# Interface mutations in a minibinder against the endoribonuclease YbeY

The target is YbeY from Actinomycetota, a bacterial endoribonuclease involved in ribosomal RNA maturation. The site centers on a β-strand available for backbone pairing, flanked by helical arginines and an acidic patch.

Target sequence: MREAARASLTAVGLADGHLAIALVEEERMRDLNATHRGVDRPTDVLSFPIDGAQPSAGPRELGDVVICPEHTADLEEAVVHGVLHLCGHDHERDDGEMLSLQRRVLRELRA

Starting 76-residue binder: GLQPVSVTARVRFKGVLMLVLYPQLRVPESDPDEEIEAYIRARLARRLEILRERGLDLVPADKLPEAEIEIEIERQ

Predicted starting complex, target first:
């Protein structure tokens, strides 16, 4: 997880940012998804930005990445995905830019 | 001067990894690891409180002393 988090932050130019990763069970993830997304089902990753990529006066608190290992086949990919979301990327609303960046980060991490 | 420091803080509760923090700090070179650890423990407690406010009670506040906290400091 540390290497994936560092690679993600470096790729977006925020290597000095603070990051938290929480690991939760399926039931808790379902509750979070229902409360914050309005979807009553589990998911693999949720991101809760604090500063995200925005300028900050002090140390940058990017936010929290919440991962459900039971729904995650690739923990490194989930971390990269979650960090990119904290920074404002949205693969459902872009032209594949986030997923391309995610793929590049994972390829470099694993080389 | 100030030195860059990367920290990994891991919280286990009942043997399960619940939370990992990756703080990036700039601290005086003379600060001992002990002071950095104290700062990180305070940040961790605050982060758990924030998560509880979002409905994520990873480690109940009254059971935080039962949690296993591992702090790794990497001076750059």
């Amino acid at each position: 997880m540390r290497e994936a988090a560092r690679a993600s932050l470096t790729a977006v130019g925020l290597a000095d940012g603070h990051l938290a990763i929480a690991l939760v069970e399926e039931e808790r993830m379902r509750d979070l998804n229902a409360t914050h997304r309005g979807v009553d089902r589990p998911t693999d990753v949720l991101s809760f930005p604090i500063d995200g990529a925005q300028p900050s006066a002090g140390p940058r608190e990017l936010g929290d990445v919440v991962i459900c290992p039971e729904h995650t086949a690739d923990l490194e990919e989930a971390v990269v995905h979650g960090v990119l979301h904290l920074c404002g990327h949205d693969h459902e609303r872009d032209d594949g830019e986030m997923l391309s960046l995610q793929r590049r980060v994972l390829r470099e991490l694993r080389a | 001067g100030l030195q860059p420091v990367s920290v990994t803080a891991r919280v286990r509760f009942k043997g399960v990894l619940m939370l990992v923090l990756y703080p990036q700090l700039r601290v005086p070179e003379s600060d001992p690891d002990e002071e950095i650890e104290a700062y990180i423990r305070a940040r961790l407690a605050r982060r758990l409180e924030i998560l509880r406010e979002r409905g994520l009670d990873l480690v109940p506040a009254d059971k935080l002393p039962e949690a296993e906290i591992e702090i790794e400091i990497e001076r750059q």

Initially, Met18, Val20 and Tyr22 in the binder's second strand form backbone hydrogen bonds with target Leu23, Ile21 and Leu19, respectively. Arg43, Arg47 and Arg54 on the binder's helix form salt bridges with the target's acidic patch, Glu61 and Asp64.

All structures and binding outcomes here are computational estimates, and none has been measured. Each mutant is compared with its parent, the best design up to that point.

## L19F, D57A and Q76D

This mutant ranks worse than the starting design and is discarded. In the parent, binder Leu19 rests against target Ala22, the Asp57 backbone hydrogen-bonds to target Arg28, and Gln76 grazes target Arg6. The mutant cannot be placed reliably, so its contacts offer no explanation.

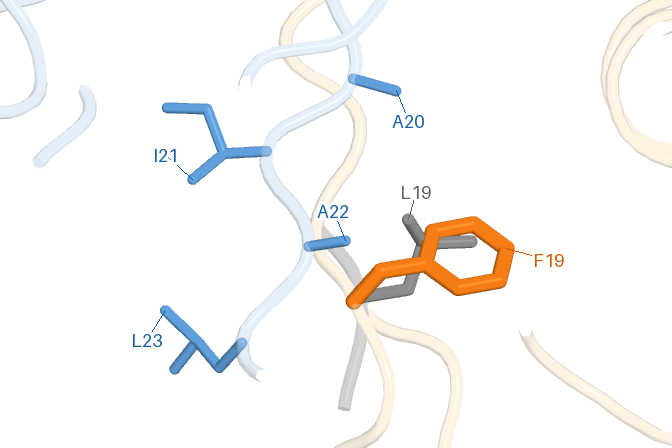
L19F is shown with the old side chain in gray, the new one in orange and target Ala20, Ile21, Ala22 and Leu23 in blue. Here and below, any dashes link polar atoms that lie close in one sampled model; the text goes by what most predictions agree on, which may be fewer bonds.

## Y22H, R43F and E74R

These mutations are predicted to destabilize the complex and are dropped. Binder His22 keeps the backbone pairing but loses the tyrosine's packing against target Met1, Ala5 and Ile21. Phe43 gives up the salt bridge to target Glu61, while Arg74 replaces bridges to target Arg2 and Arg6 with a positive charge beside Arg2. Lost packing and poorer charge matching may both contribute.

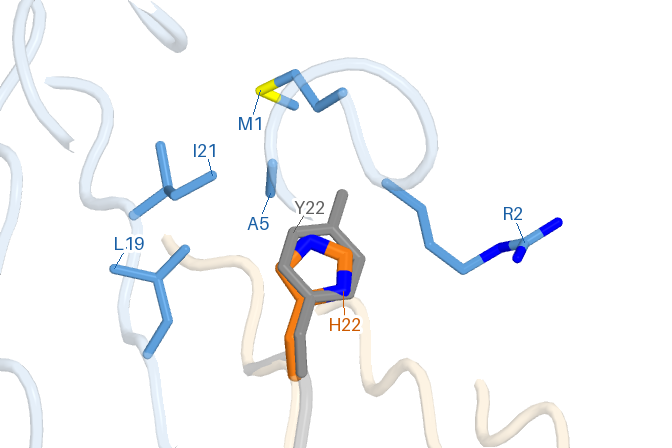
Y22H is shown with target Met1, Arg2, Ala5, Leu19 and Ile21.

## Q24N, D57W and L58D

The mutant ranks about level with the parent, which is retained. Binder Asn24 hydrogen-bonds to target Asp16, but position 24 loses its backbone bond to target His18. Loop residues Trp57 and Asp58 only brush target Arg28. The binder also shifts, its Leu17 replacing Met18 as the backbone partner of target Leu23.

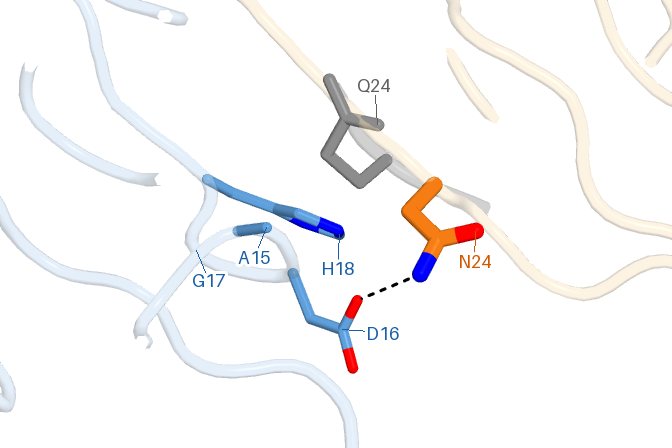
Q24N appears beside target Ala15, Asp16, Gly17 and His18.

## S6Q, R47K and L58F

This combination is expected to be a much stronger binder and becomes the parent. Where binder Leu58 makes only glancing contact, Phe58 settles against target Ala22, Val24, Arg28, Leu32 and Val66, a largely nonpolar surface suited to an aromatic ring. Gln6, in the first strand, hydrogen-bonds to target Arg6. Lys47 keeps the salt bridge to target Asp64 but loses Glu61.

The strand register, meaning which residues pair across the interface, also slips: binder Leu17 and Leu19 now pair with target Leu23 and Ile21. No single change can be credited.

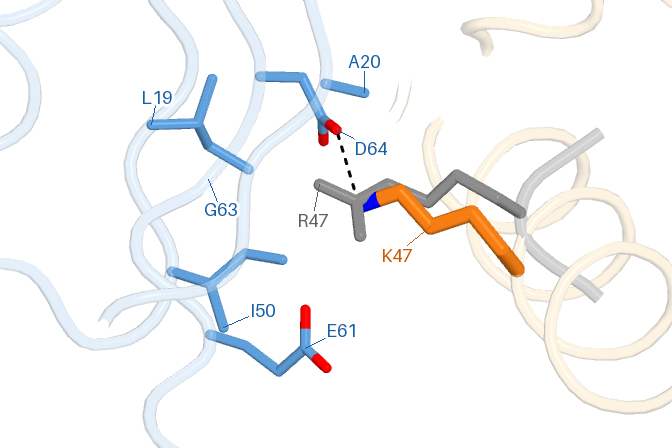
R47K is shown near target Ala20, Glu61 and Asp64.

## T8W, M18V and L19Q

The calculation disfavors this mutant, and the parent stands. Binder Trp8 reaches target Met1 as well as Arg2, and position 18 remains peripheral. Gln19 preserves the backbone bond to target Ile21 but loses packing against Arg2. A polar amide may suit this spot less well than leucine, although its effect is not isolated.

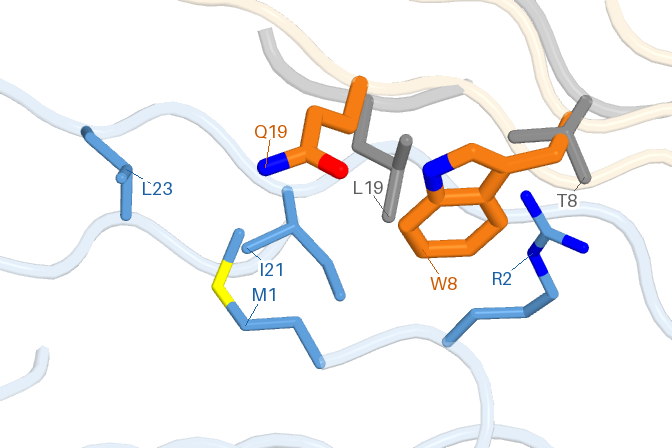
L19Q and T8W are shown with target Met1, Arg2, Ile21 and Leu23.

## K47R, L51D and E72N

Together these mutations are predicted to stabilize the complex, and all are carried forward. Binder Arg47 bridges target Glu61 and Asp64, lies against Ala20 and hydrogen-bonds to the Gly63 backbone, its guanidinium group serving more partners than the lysine amine does. That gain may outweigh two apparent costs: helix residue Asp51 puts a negative charge near target Asp64, and Asn72, in the third strand, loses a salt bridge to target Arg2.

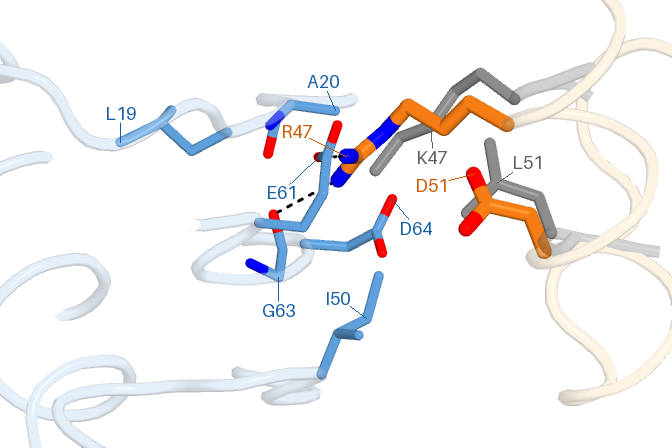
K47R and L51D appear with target Ala20, Glu61, Gly63 and Asp64.

## Q6A, L19Y and V20A

Predicted binding is essentially unchanged, so the parent is kept. Binder Ala6 loses the hydrogen bond to target Arg6. Tyr19 retains contact with target Met1 and backbone pairing with Ile21, but no longer packs against Arg2 or Ile21. Binder position 20 hardly meets the target in this register, which may explain why alanine is tolerated.

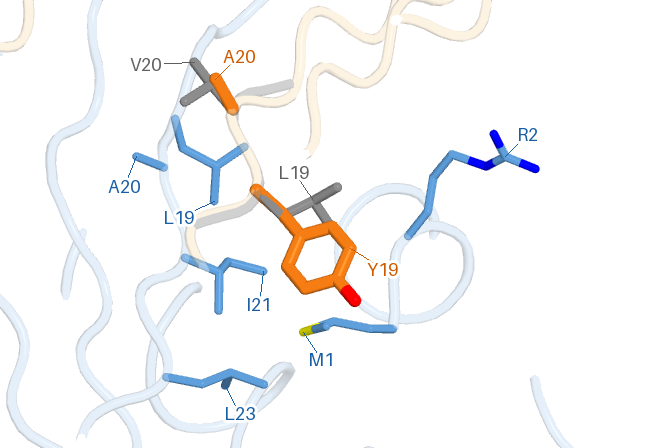
L19Y and V20A are shown near target Met1, Arg2, Leu19, Ala20 and Ile21.

## T8S, Y22L, R47Y and L56Q

By the model, this mutant is less likely to bind, and it is set aside. Binder Tyr47 hydrogen-bonds to target Gly63 and Asp64 but cannot replace the arginine's salt bridges. Binder Arg54 also loses its bridge to target Asp64, and Gln56 loses packing there, suggesting a poorer hold on the acidic patch. Contacts at binder positions 8 and 22 change little.

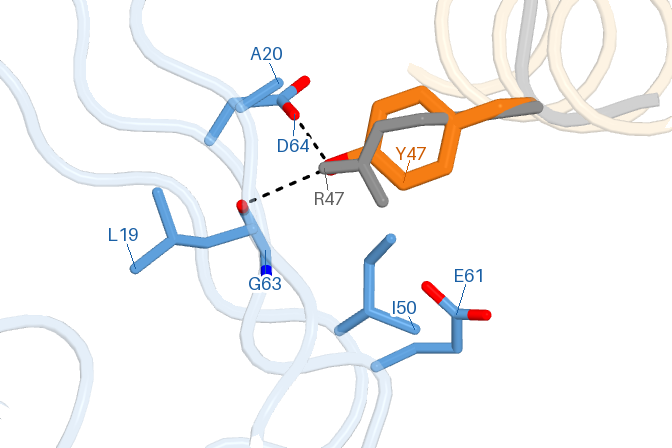
R47Y is shown among target Ala20, Ile50, Glu61, Gly63 and Asp64.

## L25F, R54P and E74W

This set ranks worse and is not kept. Binder Pro54 exchanges the arginine's contacts with target Phe48, Ile50 and Asp64 for contact with His36, and the pose moves. Trp74 touches target Arg2 without the former salt bridge, while Phe25 gains packing against target His18. The lost charge pairs, or proline's tendency to disturb helices, could account for the decline.

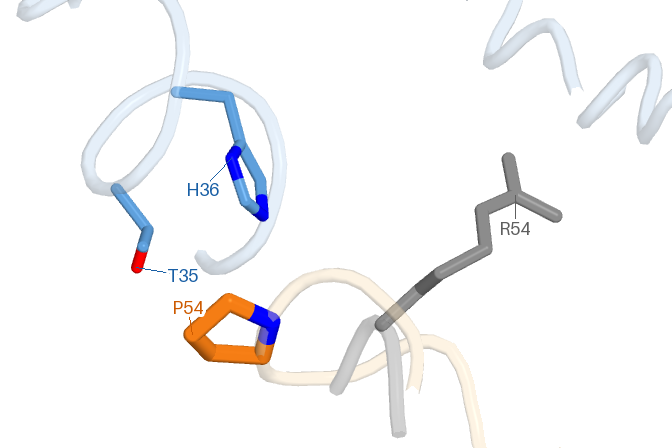
R54P is shown near target Thr35 and His36, with the old binder laid onto the new pose.

## M18V, P23I and A38E

A weaker binder is expected from these mutations, leaving the parent in place. The starting register returns, with binder Val18 and Val20 pairing with target Leu23 and Ile21. Ile23 keeps the proline's contact with target His18 but loses Gly17, and binder Leu19 leaves target Met1 and Arg2. Helix position 38 has no persistent target contact before or after. The contacts do not single out a cause.

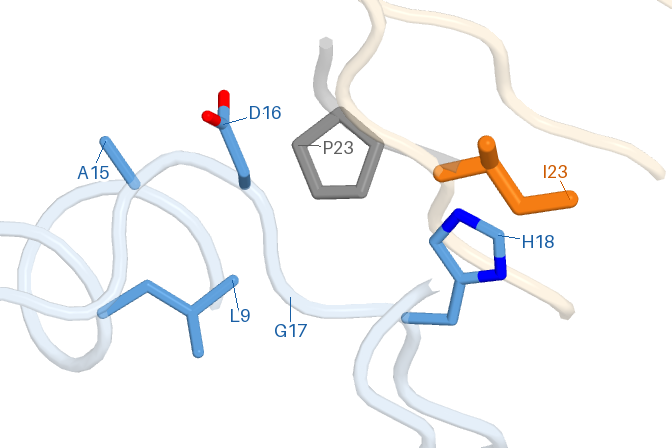
P23I appears with target Leu9, Ala15, Asp16, Gly17 and His18.

## L19F, Y22N and D51H

This mutant is strongly disfavored by the calculation and is discarded. In the parent, binder Leu19 lies against target Met1, Arg2 and Ile21, Tyr22 against target His18, and Asp51 near target Asp64. No dependable pose emerges for the mutant, so the fate of these contacts is unknown.

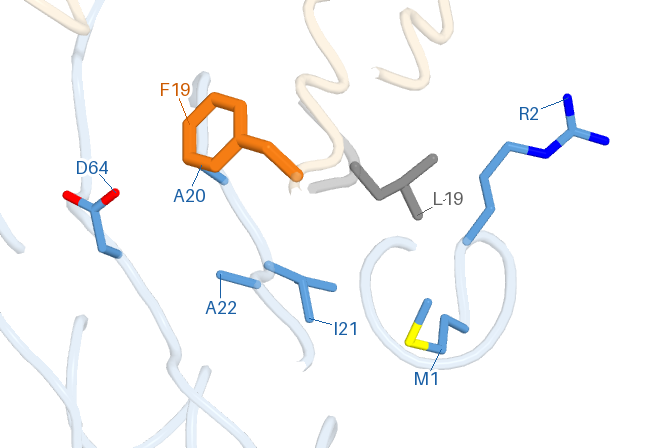
L19F is shown near target Met1, Arg2 and Ile21, with the mutant laid onto the parent's pose.

## V16M, L19D and R47Y

These mutations are predicted to destabilize the complex greatly, and none is retained. The strand slides so that binder Asp19 and Leu21 pair with target Leu23 and Ile21, and Met16 makes no lasting contact. Tyr47 touches target Asp64 but lacks both of the arginine's salt bridges. Placing a charge against nonpolar target Leu23 while removing one from the acidic patch is plausibly costly.

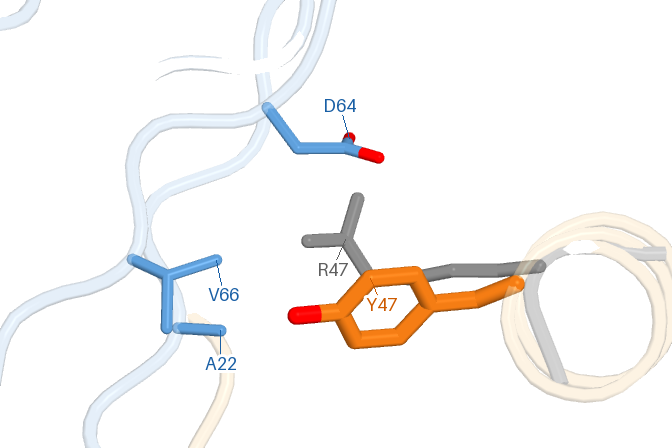
R47Y is shown with target Ala22, Asp64 and Val66, with the old binder superposed on the new pose.

## Q6S, M18L, Y22F and F58L

The calculation favors this mutant, which becomes the parent. Binder Leu18 gains nonpolar contact with target Ala22, and Phe22 maintains contact with target His18. Elsewhere, binder Pro23 reaches target Asp16, Arg47 reaches target Leu19, and the Gly55 backbone bonds to target His36. Binder Ser6 and Leu58 make only marginal contacts, so neither larger side chain appears essential here.

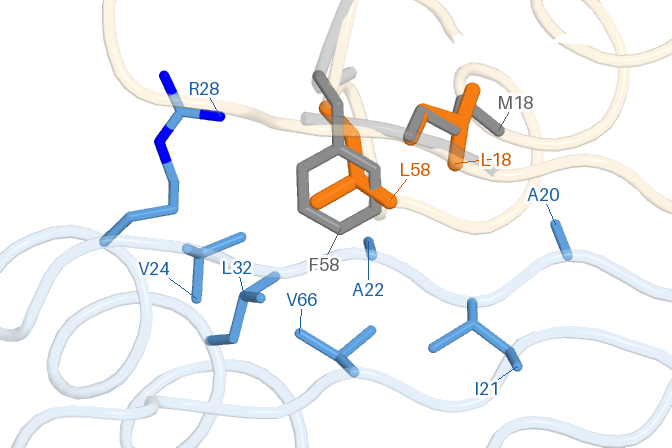
F58L and M18L are shown with target Ala22, Val24, Arg28, Leu32 and Val66.

## V16M, L19F and L58D

The model rates this mutant far less likely to bind, and the parent stays. Binder Phe19 keeps its backbone bond but loses packing against target Arg2 and Ile21. Met16, like valine, contacts target Val24. Asp58 gains a salt bridge to target Arg28, yet brings a carboxylate to a mostly nonpolar surface. Because L58D also occurs in an earlier neutral mutant, altered packing at binder position 19 is a reasonable suspect.

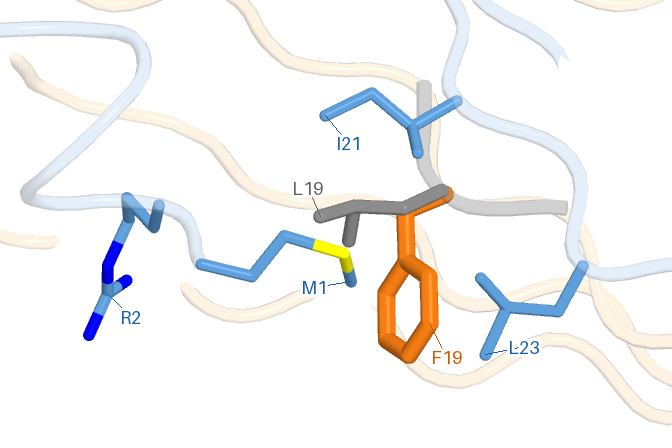
L19F appears beside target Met1, Arg2, Ile21 and Leu23.

## Q24D, R47Q and N72E

This combination is neither favored nor disfavored by the calculation and is not adopted. Binder Gln47 loses the salt bridges to target Glu61 and Asp64, and Asp24 sits near the like-charged target Asp16. Glu72 restores a bridge to target Arg2, which may compensate.

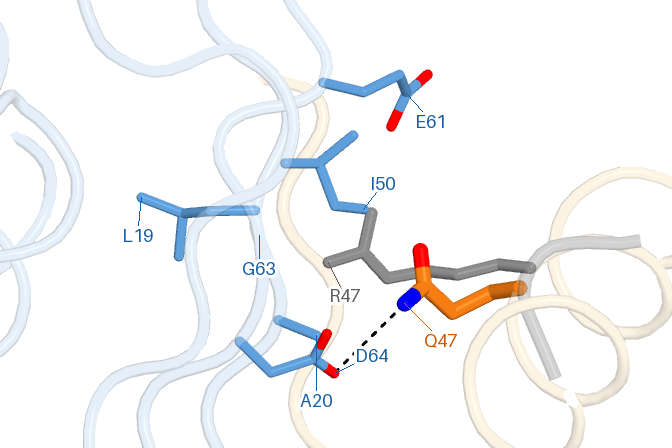
R47Q is shown near target Ala20, Glu61 and Asp64.

## P23I, R54S and N72E

This mutant is expected to be a stronger binder and is kept. Binder Glu72 packs against target Arg2 and forms a salt bridge with it. Ile23 retains only target His18 among the proline's partners, and Ser54 gives up target Phe48, Ile50 and Asp64. The strand returns to its starting register. P23I and that register also occur in a disfavored mutant, so neither ensures a gain.

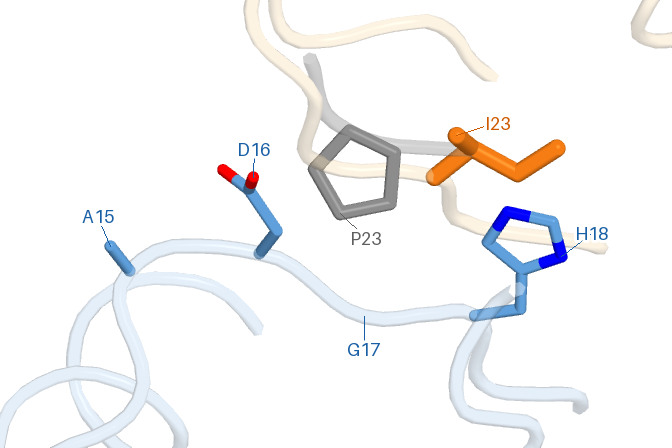
P23I is shown alongside target Ala15, Asp16, Gly17 and His18.

## The design carrying M18L, Y22F, P23I, L51D and R54S

This last mutant is the best overall, ranking far better than the start, and its interface is predicted with confidence. Binder positions 6, 47, 58 and 72 have returned to their original residues.

Final sequence: GLQPVSVTARVRFKGVLLLVLFIQLRVPESDPDEEIEAYIRARLARRLEIDRESGLDLVPADKLPEAEIEIEIERQ

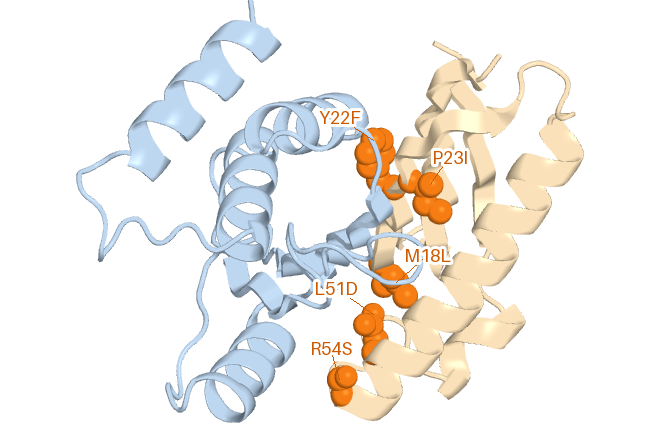
The whole final complex is shown with the target in pale blue, the binder in pale orange and side chains that differ from the start as orange spheres.

## What the predictions favor against YbeY

The predictions favor a largely nonpolar binder strand paired with the target's strand. In the best design, binder Leu18, Val20, Phe22 and Gln24 form backbone bonds with target Leu23, Ile21, Leu19 and Gly17. The ring of Phe22 meets target Arg2, Ala5, Arg6 and Leu9. In the binder's loop, Leu56 covers target His36 and Phe48, while leucine or phenylalanine at position 58 suits the surface around target Ala22 and Val66.

Complementary charges surround this core. Binder Glu72 and Glu74 engage target Arg2, with Glu74 also reaching Arg6. Binder Arg43 and Arg47 serve the acidic patch, and Arg26 pairs with target Asp16. The matching need not be perfect, since the best design lacks Arg54 and tolerates Asp51 beside target Asp64.

The calculations disfavor every mutant with phenylalanine, glutamine or aspartate at binder position 19, although tyrosine appears in a neutral one, leaving leucine the best-supported choice. They also argue against tyrosine at 47, proline at 54, loss of Glu74, and histidine, leucine or asparagine at 22. All these preferences are inferred from mutations made in combination, and a side chain's role can change when the strand register moves.